Student: The target is a type II toxin-antitoxin system PemK/MazF family toxin from Silvanigrellales.

Target sequence: MKQWEIWKMNLDMDMESQTEIQMSEENFDFNYCIIITGQSFLDAFHAPTILPISTNFRESYSVVSIEESKSVGLFCESFIICDQILTVQKDVFIKKIGIVPEHLRSKIQNKIFNYLNE

Starting minibinder: LRRQYIARFRAVDRAARRLTRRIRRIVEAGDEHSPGEQRALASHQREHRPLIAEMRVLQALIEALA

In silico complex, binder last:
Amino acid sequence: MKQWEIWKMNLDMDMESQTEIQMSEENFDFNYCIIITGQSFLDAFHAPTILPISTNFRESYSVVSIEESKSVGLFCESFIICDQILTVQKDVFIKKIGIVPEHLRSKIQNKIFNYLNE
Amino acid sequence: LRRQYIARFRAVDRAARRLTRRIRRIVEAGDEHSPGEQRALASHQREHRPLIAEMRVLQALIEALA
């Protein structure tokens, strides 16, 4: 597992729905994510911190679009949700599908920084 | 006018989600695809891109009229 990898995951394993209202929105179809944890912390077996990817349209100040490609592994234009910063257990990860292109990494980092700092 | 843009946004979003399901079905069937499957995948991806572009425009219009 390396920083900037794109993974298929199952967040439903971590969430037992106690309220159907929270699960009724189509925004909970996060089956993919990017790894944002720095490599030295991943190598030290820290729990990974991720940003979810929606394959359904999302547009906001804190979203970065990512186009489909073989190196990305996504099959349609998708949306990295940079304000939903999650730390998860490694067992939610199913399969590595790709890696974030170099030219998007600074943009993603800036979206996280701007969300956390005013 | 804003309600008309919201209705169009929802209609375009439904069409985009249908295409996403078709694409996912092909992709998840295996790592290797027949020439027919490759053509269908490319066709669905080409149809999907303008729907995303339209939703982006519609969302900007809806927000401007809020």

All structures and mutation effects here are computed predictions, not measurements.

What does R17K do? The binder's R17, in helix 1, rests against target N56.

Tutor: Predicted binding is essentially unchanged, so R17 stays. Lysine also lies against N56, suggesting that either long, positive side chain can supply this contact.

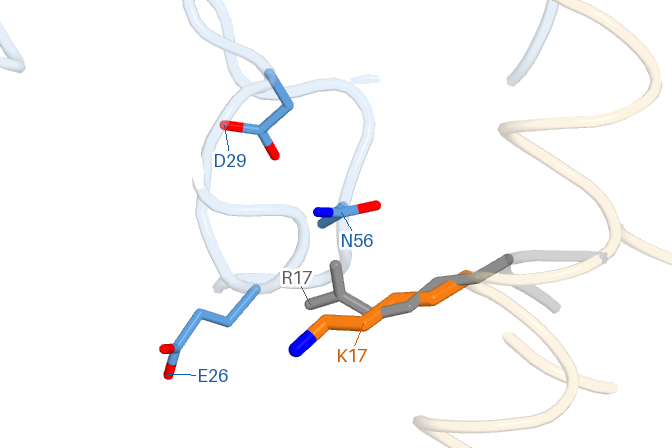
R17K near target E26, D29 and N56, with the old side chain gray, the new one orange and target residues blue. Here and below, any dashes link polar atoms that lie close in one sampled model; the discussion ignores those that don't recur across predictions.

Student: In helix 2, R56 forms salt bridges with target E59 and E77. How about R56H?

Tutor: It is predicted to bind far worse, and the parent is kept. The variant has no reliable placement on the target. Histidine is shorter and mostly neutral, so it probably cannot replace arginine between those glutamates.

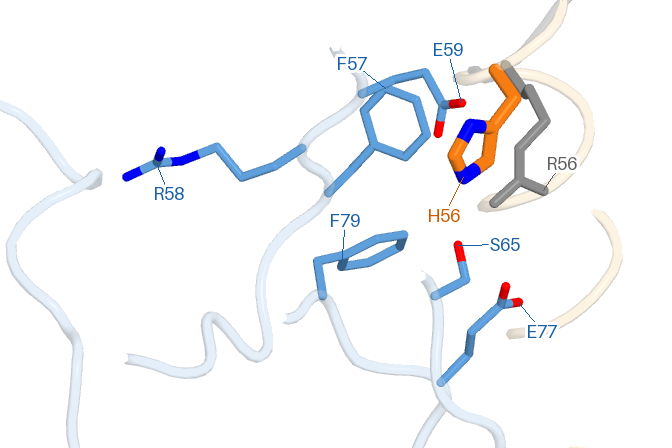
R56H overlaid on the parent's pose, near target F57, E59, S65 and E77.

Student: E28, in helix 1, pairs with the positive charge of target K8. What happens with E28D?

Tutor: That is expected to enhance affinity, and it becomes the parent. Aspartate keeps the salt bridge to K8. Being one carbon shorter, it may give up less flexibility in forming that pair.

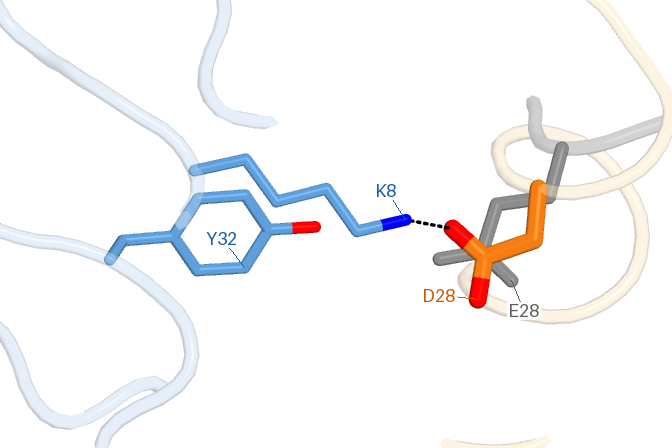
E28D beside target K8 and Y32.

Student: And R3E+H33L? Neither R3 in helix 1 nor H33 in the loop has a consistent partner on the target.

Tutor: The calculation is indifferent, so neither mutation is retained. The new residues also stay out of the interface, which likely explains why even a charge reversal is tolerated.

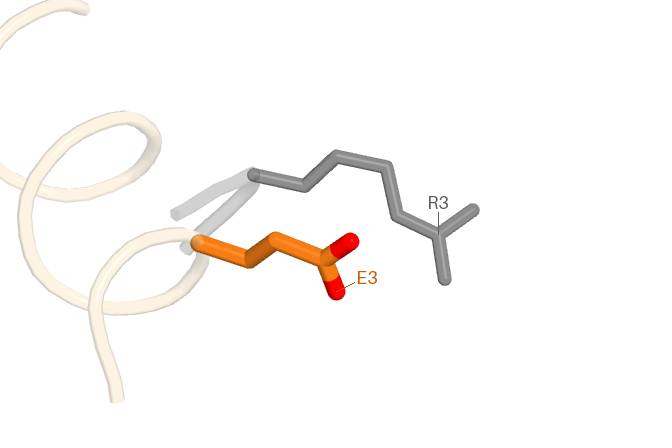
R3E, with no target residue near enough to draw.

Student: In this parent, R24 of helix 1 has a salt bridge to target D29 and a hydrogen bond to target T55. How does R24Q fare?

Tutor: It is predicted to stabilize the complex and is carried forward. Glutamine trades those partners for target Y32, which it both hydrogen-bonds to and packs against. A shorter, neutral amide seems to suit the space beside that ring.

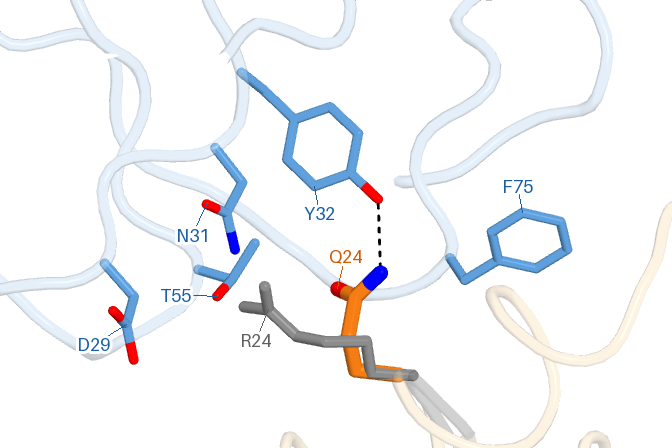
R24Q among target D29, N31, Y32, T55 and F75.

Student: Its neighbor I23 only grazes target F75 and C76. What about I23M?

Tutor: This variant is disfavored by the calculation, and the parent stands. Methionine packs against target F75, as do binder T20 and Q24, and T20 also meets target T55. However, T20 loses its hydrogen bond to target N56, binder D31 its salt bridge to target K95, and binder I52 its contact with target F79. The added packing may not repay those losses.

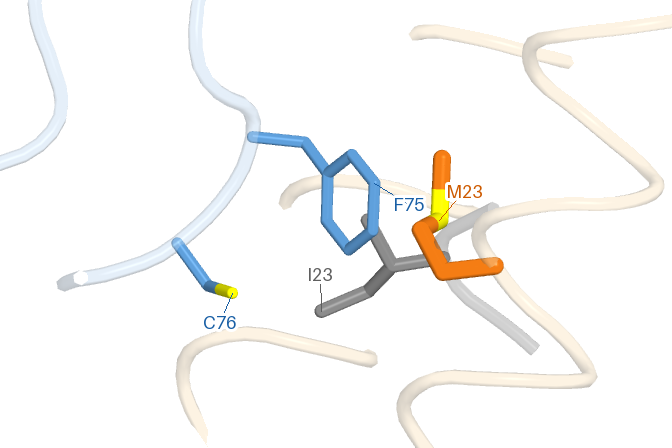
I23M next to target F75 and C76.

Student: In helix 2, L41 leans on target F75, while Q45 hydrogen-bonds to that residue's backbone. What comes of L41F+Q45W?

Tutor: The pair is expected to reduce affinity sharply and is dropped. No dependable bound arrangement emerges. Two larger rings might crowd F75 and disrupt the backbone bond, but their separate effects are unknown.

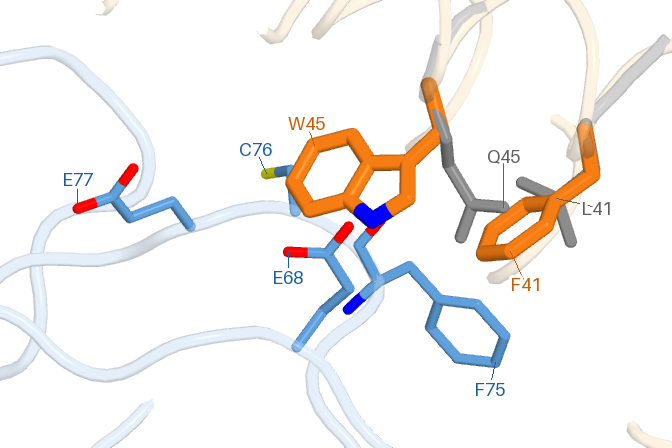
L41F+Q45W superimposed on the parent's pose, near target E68, F75, C76 and E77.

Student: Back in helix 1, F9 contacts target F57, and R17 still contacts target N56. What does F9I+R17N do?

Tutor: It is predicted to diminish binding, so both original residues remain. N17 still reaches N56, whereas I9 has no lasting contact. Losing the packing between aromatic rings is a plausible cause, although removing the charge at position 17 could also matter.

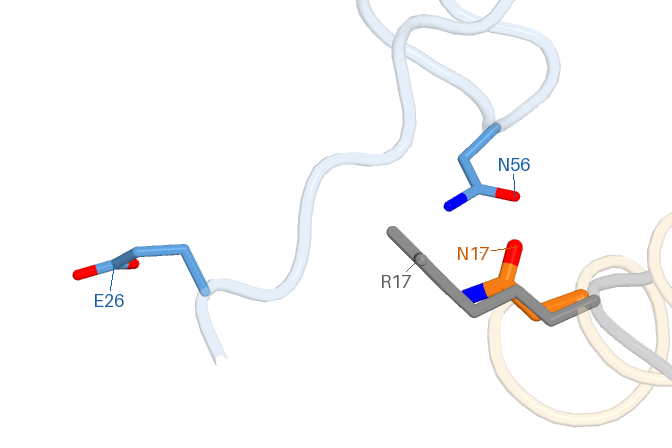
R17N near target E26 and N56.

Student: V27, late in helix 1, sits against target F75. How about V27F?

Tutor: The calculation strongly disfavors it, and valine stays. F27 still meets target F75, and binder T20, I23 and Q24 join it there, while T20 loses its hydrogen bond to target N56. The bulky ring may shift how the helix sits, though the contacts hardly explain so large a penalty.

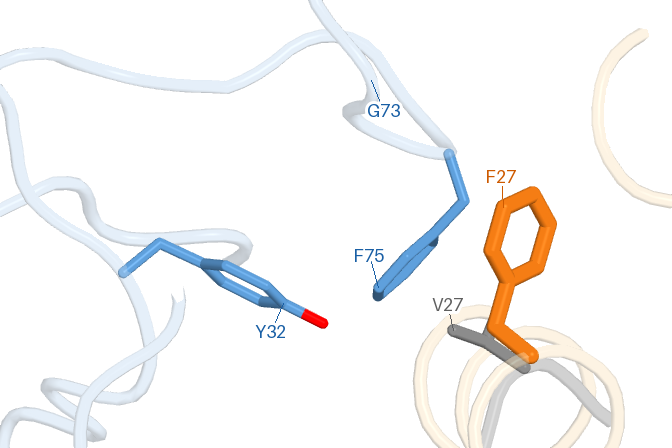
V27F with target Y32, G73 and F75.

Student: What about T20I, replacing the helix 1 threonine that hydrogen-bonds to target N56?

Tutor: Expected affinity is about the same, so the parent is kept. Isoleucine cannot make that bond and instead packs against target F75 and C76. Binder I23 also settles against F75, and binder Q59 gains a hydrogen bond to the backbone of target E59. Gains and loss appear to cancel.

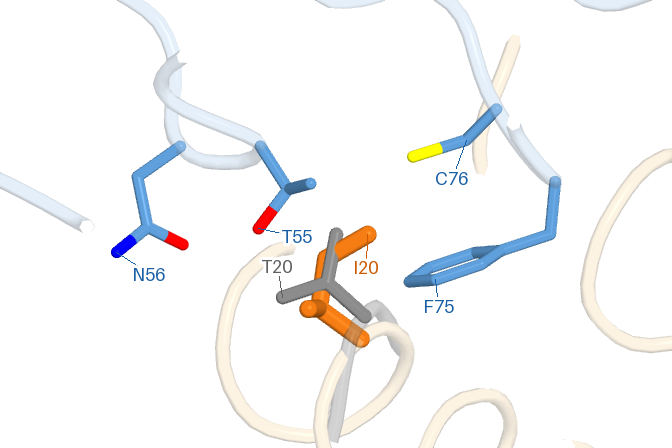
T20I among target T55, N56, F75 and C76.

Student: In helix 2, M55 lies against target F57, and Q59 only brushes target E59. What happens with M55L+Q59H?

Tutor: Together they are predicted to boost binding, giving a new parent. Leucine maintains the F57 contact, and histidine packs against both F57 and E59. Its flat ring may cover this patch more fully, and leucine is less flexible than methionine, but neither mutation can be credited alone.

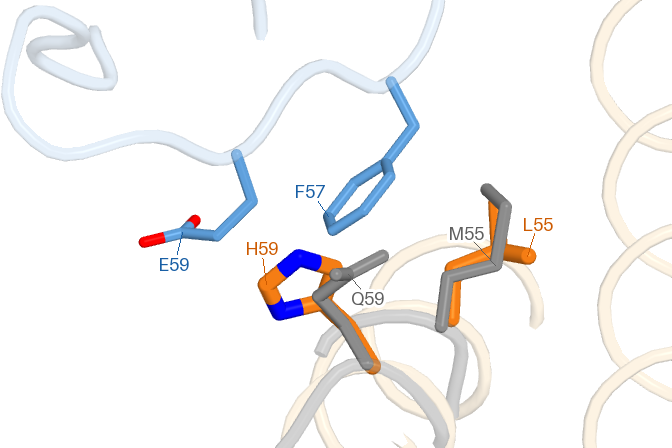
M55L+Q59H beside target F57 and E59.

Student: R22, in helix 1, makes no regular contact with the target. Does R22K matter?

Tutor: It leaves predicted binding about where it is and is not adopted. Lysine makes no regular contact either, as one might expect of a conservative swap outside the interface.

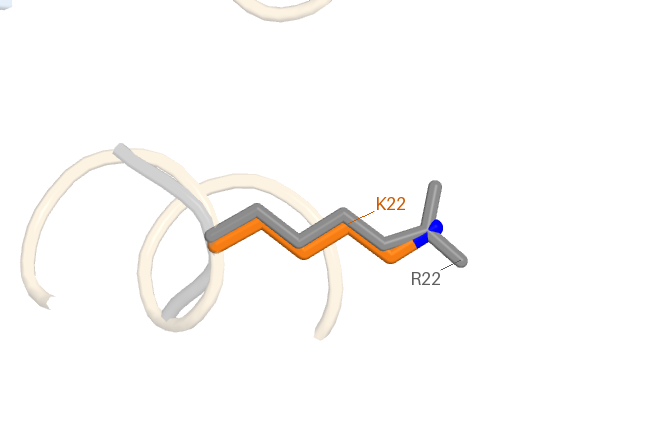
R22K, with no target residue in drawing range.

Student: What about R22K+I23M? In the parent, R22 has no target partner, and I23 just skims target F75 and C76.

Tutor: This combination is predicted to bind better and becomes the parent. K22 remains unengaged, while M23 packs against F75. Binder Q24 adds contact with F75 and a hydrogen bond to target N31, although binder L41 leaves F75.

The losses that accompany I23M in the earlier parent do not recur, so methionine's reach may help only when the surrounding contacts hold. The difference could come from K22, from L55 and H59, or from their combination.

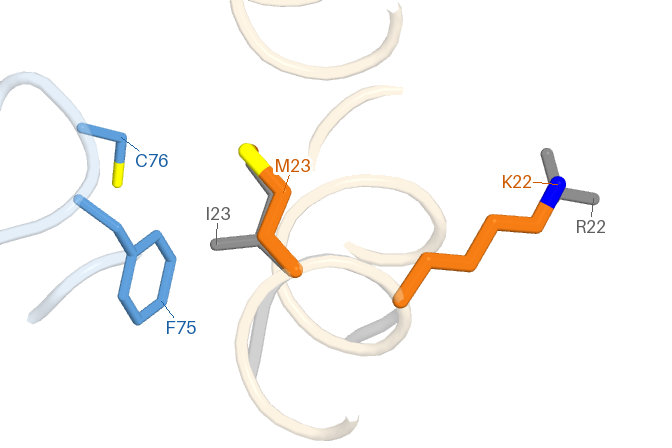
R22K+I23M, shown with target F75 and C76.

Student: L55 in helix 2 rests on target F57. How does L55I compare?

Tutor: It is predicted to destabilize the complex greatly, so leucine stays. I55 still touches F57, but binder I52 no longer does. The salt bridge to target K95 passes from binder D31 to E32, and binder T20 and L41 gain contact with target F75. Isoleucine branches closer to the backbone than leucine or methionine, which may force the helix to sit differently.

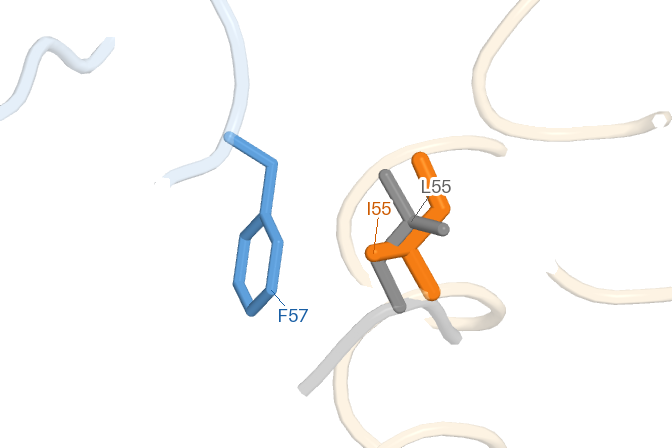
L55I against target F57.

Student: Q24 now hydrogen-bonds to target N31 and Y32 and packs against Y32 and F75. R56 has a hydrogen bond to target S65 and a salt bridge to target E77. What does Q24M+R56L do?

Tutor: It is heavily disfavored by the calculation and is set aside. Its position on the target is too uncertain to assign contacts. Both mutations replace polar groups with hydrophobic ones, presumably sacrificing those bonds. The R56H result makes losing arginine a likely contributor, but the effect of Q24M is not isolated.

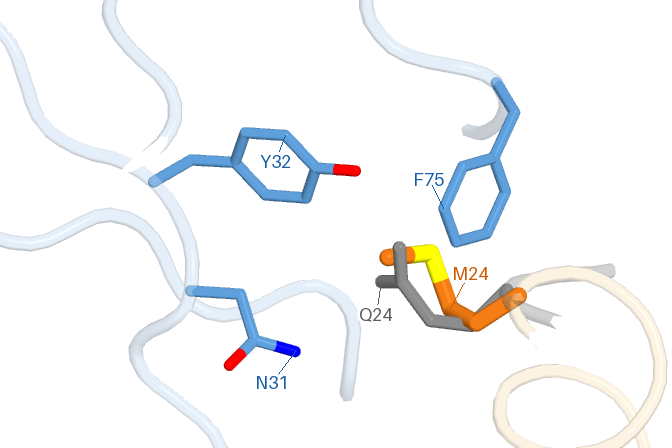
Q24M placed on the parent's pose, near target N31, Y32 and F75.

Student: And T20I in the current parent, where T20 still hydrogen-bonds to target N56?

Tutor: Again, no clear change in affinity is predicted, and threonine remains. This time isoleucine lies against target T55, N56 and F75, apparently replacing the hydrogen bond with packing of similar value.

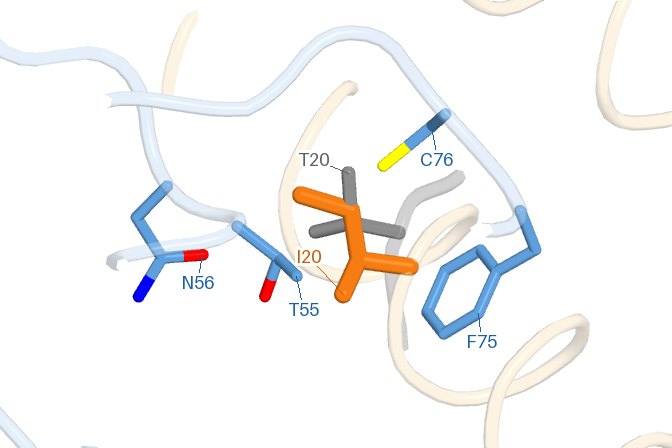
T20I in this parent, with target T55, N56, F75 and C76.

Student: Which design is best overall?

Tutor: The one carrying R22K+I23M+R24Q+E28D+M55L+Q59H. It is predicted to bind far better than the starting design, and its interface is modelled with confidence.

Final sequence: LRRQYIARFRAVDRAARRLTRKMQRIVDAGDEHSPGEQRALASHQREHRPLIAELRVLHALIEALA

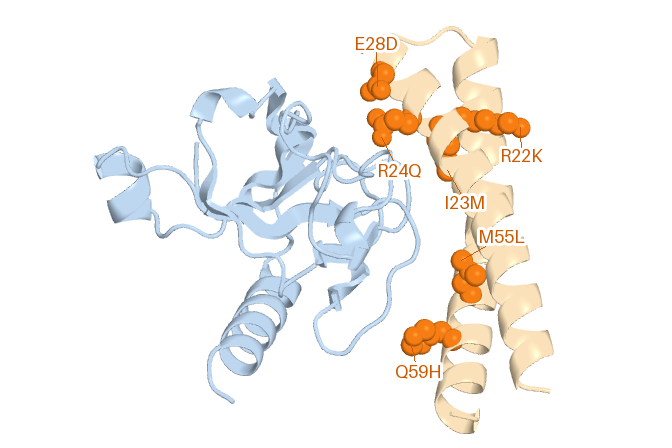
The whole final complex, with the target pale blue, the binder pale orange and side chains that differ from the start as orange spheres.

Student: So what does this target want from a binder?

Tutor: The predictions favor well-fitted packing around two target phenylalanines, F57 and F75. Binder F9, I52, L55 and H59 surround F57, with leucine at 55 and histidine at 59 favored as a pair. Binder M23, Q24 and a compact V27 cover F75, although methionine's benefit depends on the rest of the sequence. Nearby, binder Q45 bonds to the F75 backbone, and H48 rests on target C76.

Around these patches, the calculation favors polar partners: arginine at 56 for target S65 and E77, glutamine at 24 for target N31 and Y32, and the shorter acid at 28 for target K8. Binder D31 and R49 also pair with target K95 and E68, though no variant tests them. Position 20 accepts threonine or isoleucine, and position 17 arginine or lysine.

The predictions argue against histidine at 56, isoleucine at 55 and a bulky phenylalanine at 27. As paired changes, they also disfavor large aromatics at 41 and 45, smaller residues at 9 and 17, and hydrophobic replacements at 24 and 56.